The binder covered a mostly helical patch of a Sel1 repeat family protein from Porphyromonadaceae. Aromatic and aliphatic side chains made up much of this surface, with charged residues and short loops around them. All structures and binding effects described here were predicted by computation, and none was measured in the laboratory.

Target sequence: MKNPYTTSSEHPLNALHREVSSSDTDKQTVKALKIAAAEGDADAQYKLFDLYASGHAPEMTVAEARALLNRATDQGHPAALYTSALLQLEASGQPVAPPQALFYLEIAGDRGYSDAYLRLYDIYANGKGLPADKERAQTFLQKAMEQGSARAYLIVAKSLLPDGAAPSVDYDTSYYYAEQAAQRGSQEAVSLIIHLLENNLVNGDHTELLAYWRRQLHPTY

Starting minibinder, 66 residues: MRRPNTPPARRRRRAMRRALLRFIDGGGSPEAEREAERAIAAVPRNGDPIDEDIAFLLRIFRSRTA

The predicted pose of the binder on its target:
Amino acid sequence: MKNPYTTSSEHPLNALHREVSSSDTDKQTVKALKIAAAEGDADAQYKLFDLYASGHAPEMTVAEARALLNRATDQGHPAALYTSALLQLEASGQPVAPPQALFYLEIAGDRGYSDAYLRLYDIYANGKGLPADKERAQTFLQKAMEQGSARAYLIVAKSLLPDGAAPSVDYDTSYYYAEQAAQRGSQEAVSLIIHLLENNLVNGDHTELLAYWRRQLHPTY
Amino acid sequence: MRRPNTPPARRRRRAMRRALLRFIDGGGSPEAEREAERAIAAVPRNGDPIDEDIAFLLRIFRSRTA
């Protein structure tokens, strides 16, 4: 076996991604990923495609990138399924959502890629290329939250504000879901929390909480 | 109207493919980005499908310029 690295969870390539500097990432990472991808590793195939899509694989051609994405998709790689679904939606130009794109999104979500569930939420909530279905949209939103999606928590938090989609305004519940989103890295949720606290929309003493959350807000520079 | 496969329409789609490839393969210069944006704007978008190759290039372009 010329490349044993594709069969082990403690593979040297795993250690590499933790230690590689940004100045060396393109050349060393692409070479290692090309070897693993050629041996059929779907994760390596998608990672190499993603480096190309981000502008970090300058020696790769568009045809090579497309082939890598297609191979990863054929193996059921969740991010590749998501990306292939987006490509089908883009090519269709609306008005009809391609059934295979919807199927790929559901499989990707089922396999842990929660952004696929959020795309399905958006499609069904807004009737994009099919009749709107609020119950199905809510099912996908709930699934994304169960997988820890910060964006899903934020969508719920915003729905409970004035002019939101929920039946009634509930600032305390909105704060709870915004806090969940913020804990998972949502800067927009941090801003929402600050707004709720500054305007005394949430019960309790806000002085220490407001100071804490203001420190969590990343600077714009 | 909905099937504009005329010689000028084909030329505009080829120009869009070329401009997208120059941006993507050429390292993303501001001039190449502006040229790609002009080429994209020149192709009608009234819900008409585009081919999968152009769709692929456009998704990459949007990912890099977002």

At the start, the binder's third helix supplied most of the interface. Its Phe56 lay against target Phe49, Val62, Ala65, Arg66 and Leu87, while its Asp53 and Arg62 formed salt bridges with target Arg66 and Glu90, respectively. Each trial made one or more swaps in the incumbent, the best design up to that point, and was compared with it.

## Trial 1: L21F/P49T

The L21F/P49T pair was predicted to be severely damaging. Binder Leu21, in the first helix, had rested against target Val62, and loop residue Pro49 had grazed target Ala91 and Ser92. The variant could not be placed reliably on the target, so its contacts were unknown. A bulkier ring may have crowded Val62, or losing proline may have loosened the loop. Neither swap was kept.

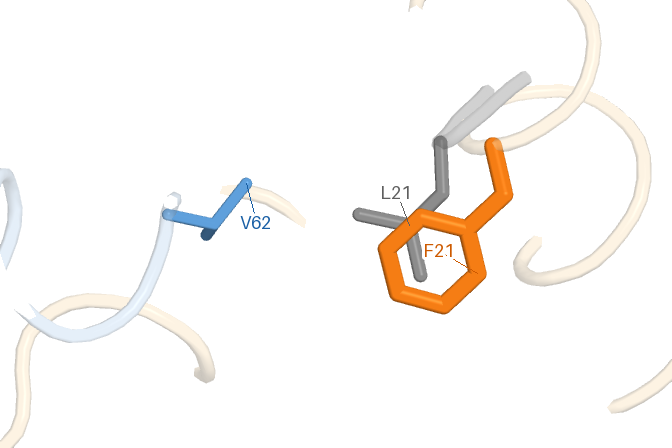
L21F beside target Val62, with the variant superimposed on the incumbent's pose; close-ups show old side chains in gray, new ones in orange and target residues in blue. Dashes in these pictures mark polar contacts in a single prediction; the description keeps to bonds found in a majority of the models.

## Trial 2: D25E

With D25E, predicted binding was much stronger. In the binder's first helix, Asp25 had only skimmed target Tyr52 and Val62, whereas glutamate, one methylene longer, settled against Val62. Binder Phe56 also gained target Leu69 and binder Arg59 gained target Thr83, while binder Ile24 and Ile60 lost target Tyr52 and Phe49, respectively. The charge was unchanged, so extra reach or glutamate's greater preference for helices may have helped the binder reseat. This variant became the incumbent.

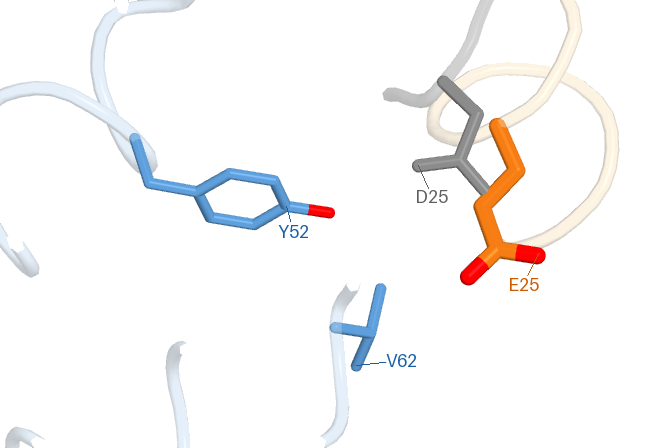
D25E with target Tyr52 and Val62.

## Trial 3: E52L

E52L came out ahead in the prediction. Binder Glu52, in the third helix, had made only glancing contact with target Gln88 and Ala91, but leucine nestled against Leu87 and Gln88. A nonpolar side chain probably suited the neighborhood of Leu87 better than a carboxylate without a charged partner. Although binder Phe56 lost target Leu87 and binder Arg59 lost target Thr83, the swap was carried forward.

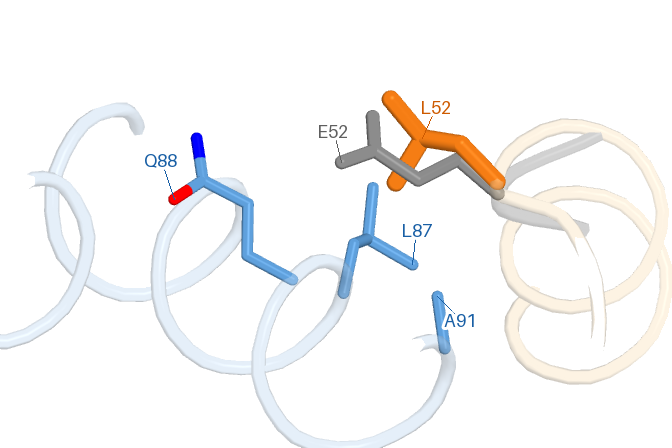
E52L with target Leu87, Gln88 and Ala91.

## Trial 4: F56M

The F56M variant was expected to be a far weaker binder. Binder Phe56 had occupied a largely nonpolar site formed by target Phe49, Val62, Ala65, Arg66 and Leu69. With methionine there, no dependable arrangement of the complex emerged. Methionine is also hydrophobic, so the loss suggested a need for the broad, rigid face of a ring. Phenylalanine stayed.

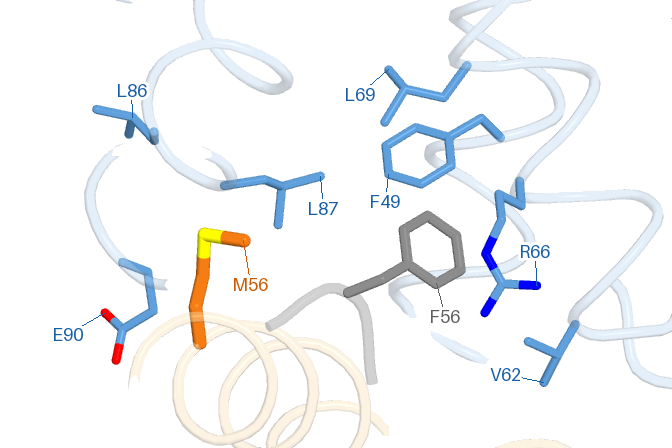
F56M, superimposed on the incumbent's pose, among target residues including Phe49, Val62, Arg66 and Leu69.

## Trial 5: S63K

S63K fell far behind the incumbent in the prediction. Binder Ser63, further along the third helix, had brushed target Ala53 and Ser54. The model of the lysine variant was too uncertain to show new contacts. One possible cause was repulsion from binder Arg59, a helical turn away. The swap was set aside.

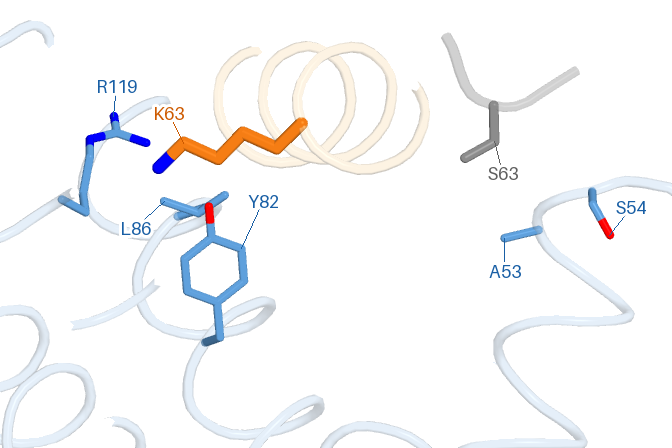
S63K, superimposed on the incumbent's pose, near target Ala53, Ser54, Tyr82, Leu86 and Arg119.

## Trial 6: R59Y/S63K

The R59Y/S63K variant was predicted to bind better. Binder Arg59 had leaned on target Leu87, and tyrosine extended this contact to Phe49 and Thr83. Binder Lys63 formed a salt bridge with target Asp50 and lay against Ala53, which serine had scarcely reached. The bridge from binder Asp53 to target Arg66 was lost.

Because S63K alone had been damaging, its effect evidently depended on position 59. Tyrosine may have both covered the nonpolar surface better and removed a positive charge next to the lysine. R59Y was not tested alone, so the gain belonged to the pair, and both swaps entered the incumbent.

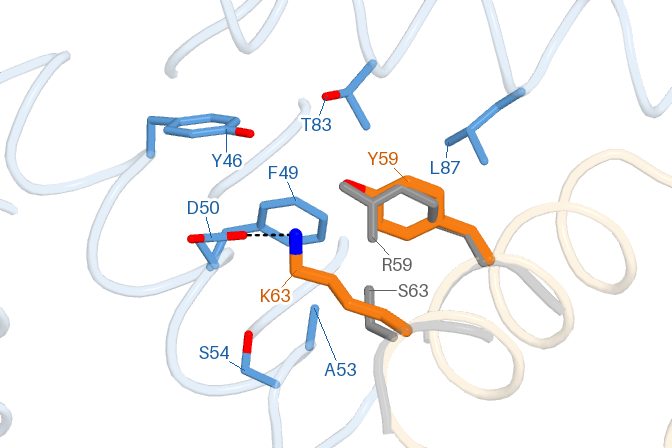
R59Y/S63K with target residues including Phe49, Asp50, Ala53, Thr83 and Leu87.

## Trial 7: R13L/E25R

R13L/E25R left predicted binding about the same. Binder position 13, in the first helix, had no persistent contact with the target as either residue. Binder Glu25 by now only grazed target Val62, and arginine found no regular partner. This argued against a need for negative charge at position 25, and suggested that the earlier gain owed little to the Val62 contact itself. The incumbent was retained.

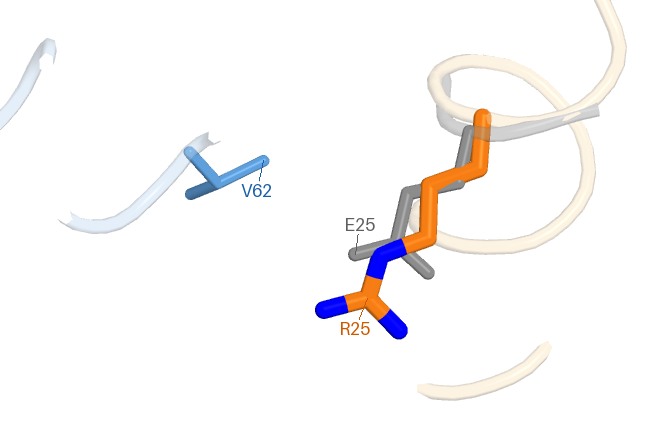
E25R near target Val62.

## Trial 8: F56Y

F56Y was predicted to be tolerated, with no clear gain. The binder's ring stayed against target Phe49, Val62, Arg66 and Leu87 and added hydrogen bonds to the backbone of Val62 and Arg66, but gave up Ala65 and Leu69. Binder Asp53 regained its bridge to target Arg66, while binder Leu57 lost target Val62. The polar gains apparently balanced the lost nonpolar contact, consistent with a site suited to a six-membered ring. Phe56 was kept.

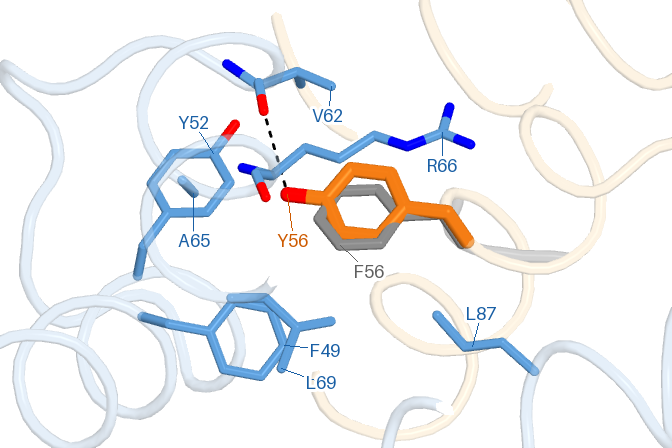
F56Y among target residues including Phe49, Val62, Ala65, Arg66, Leu69 and Leu87.

## Trial 9: P49S

The prediction for P49S was essentially level with the incumbent. Binder Pro49 had rested on target Ser92, whereas serine made only marginal contact with Ala91 and Ser92. Neither that contact nor proline's rigidity seemed essential. This cast some suspicion on L21F in the first trial, though serine could not stand in exactly for threonine. The swap was not adopted.

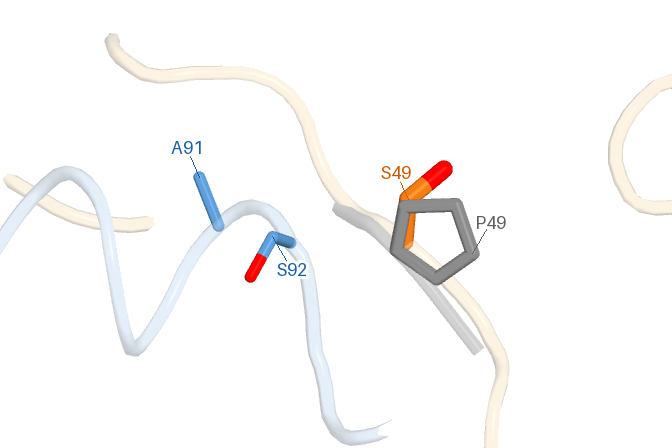
P49S beside target Ala91 and Ser92.

## Trial 10: A55M/F56W

For A55M/F56W, predicted binding was weaker. Binder Met55 touched target Glu90 and Ala91, just as alanine had, and Trp56 kept the contacts of phenylalanine except for target Val62. Elsewhere, binder Leu52 lost target Gln88, and binder Leu58 and Arg62 both lost target Glu90, breaking a salt bridge. The added bulk may have nudged the third helix out of place, but either swap could have been responsible. Both were dropped.

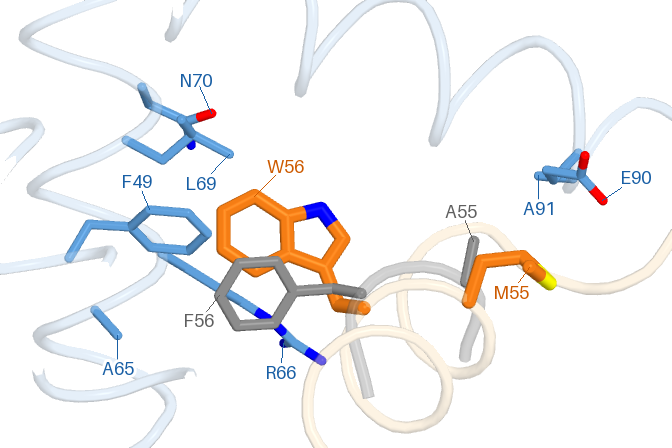
A55M/F56W with target residues including Phe49, Arg66, Leu69, Glu90 and Ala91.

## Trial 11: A55L/I60L

A55L/I60L came out behind in the prediction. The new leucines kept their predecessors' partners: target Glu90 and Ala91 for position 55, and Tyr52 and Ala53 for position 60. However, binder Ile50 lost both its backbone hydrogen bond and its packing with target Ala91, and binder Leu52 lost target Gln88. A larger residue at 55 may have pushed this region away, although the change of shape at 60 could also have contributed. The incumbent stood.

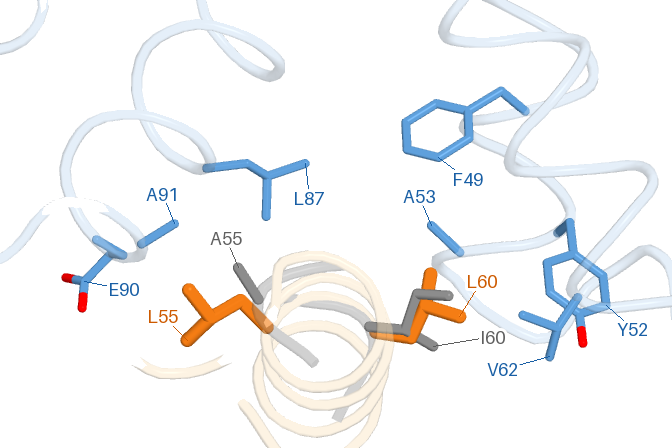
A55L/I60L with target residues including Tyr52, Ala53, Glu90 and Ala91.

## Trial 12: A55L/I60V

The A55L/I60V variant was predicted to bind worse. Binder Leu55 reached target Leu87 as well as Glu90 and Ala91, Val60 stayed against target Tyr52 and Ala53, and binder Asp53 bridged to target Arg66. Against this, binder Ile50 lost its packing with target Ala91 and binder Leu58 lost target Glu90. Every enlargement of Ala55 had thus accompanied lost contacts nearby, suggesting limited room, though none was tested alone. Neither swap was retained.

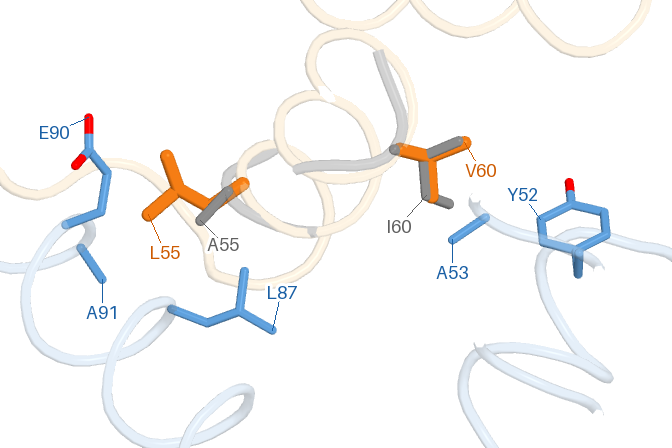
A55L/I60V with target Tyr52, Ala53, Leu87, Glu90 and Ala91.

## Trial 13: D53L/I60V

D53L/I60V was predicted to be highly damaging. In the incumbent, binder Asp53 sat at the fringe of target Arg66, and Ile60 lay against target Tyr52 and Ala53. The variant gave no trustworthy model of the complex. Val60 had been compatible with a defined interface in the previous trial, which pointed tentatively to Leu53, a nonpolar group beside a charged one. The pair was discarded.

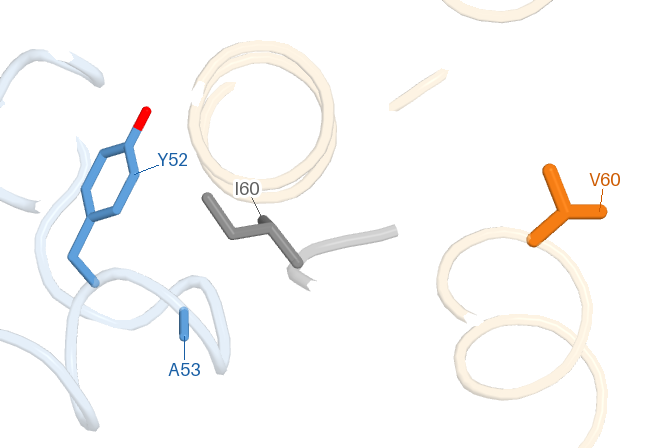
I60V, superimposed on the incumbent's pose, beside target Tyr52 and Ala53.

## Trial 14: D53S

D53S made no appreciable difference to predicted binding. Serine, like aspartate, had only slight contact with target Arg66. Binder position 53 therefore seemed not to need a negative charge, and a small polar residue sufficed. The incumbent kept Asp53.

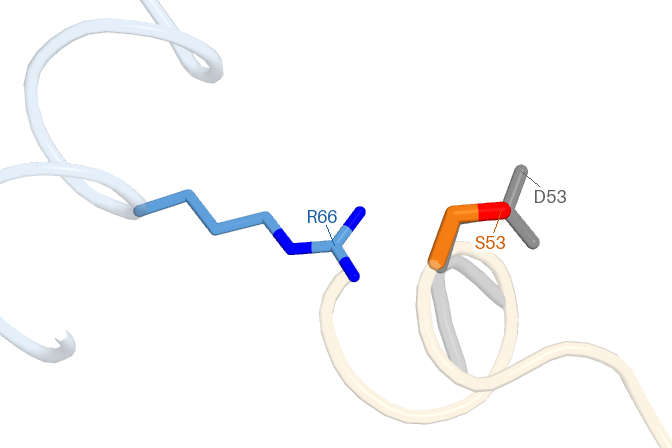
D53S near target Arg66.

## Trial 15: R17A

The R17A variant was expected to bind about as well as the incumbent. Neither arginine nor alanine at this position in the binder's first helix made lasting contact with the target. The bridge from binder Asp53 to target Arg66 reappeared without evident benefit. The swap was not carried forward.

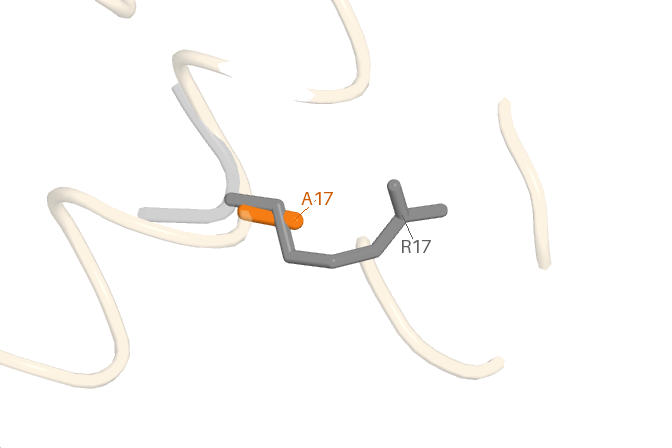
R17A, with no target residue close enough to be drawn.

## Overall design and target preferences

The best design was that of trial 6, carrying D25E/E52L/R59Y/S63K. It was predicted to bind far better than the starting design, and its interface was modelled with confidence.

Final sequence: MRRPNTPPARRRRRAMRRALLRFIEGGGSPEAEREAERAIAAVPRNGDPIDLDIAFLLYIFRKRTA

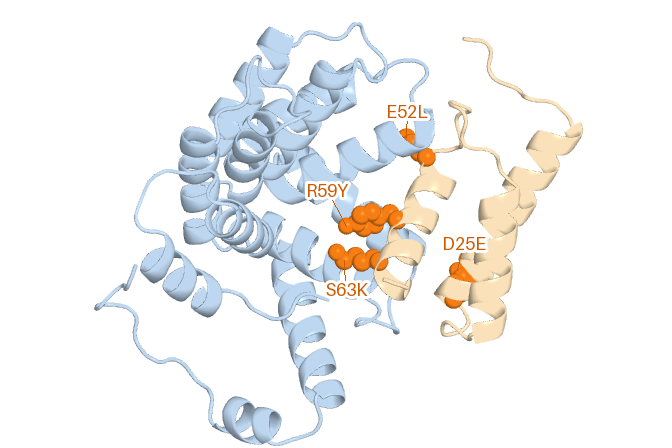
The final complex, with the target in pale blue, the binder in pale orange and side chains that differ from the start as orange spheres.

The predictions favored an interface carried by the binder's third helix. At its center was phenylalanine, or equally tyrosine, at position 56, against target Phe49, Val62, Arg66 and Leu87. Around it they favored leucine at 52 against target Leu87 and Gln88, and tyrosine at 59 over target Phe49, Thr83 and Leu87, paired with lysine at 63 for target Asp50. Binder Ala55 and Ile60 were best left in place, and glutamate was preferred to aspartate at 25.

Polar contacts framed this core, though they were not tested directly. Binder Arg45 and Arg62 formed salt bridges with target Glu90, Ile50 made a backbone hydrogen bond with target Ala91, and Arg64 bonded to the backbone of target Tyr52 and Ala53. Binder positions 13, 17 and 49 accepted some change, as did position 53 when it stayed small and polar.

The predictions most clearly disfavored methionine at 56, and lysine at 63 while arginine remained at 59. On the weaker evidence of paired swaps, they also advised against larger residues at 55, tryptophan at 56, leucine at 53 and phenylalanine at 21.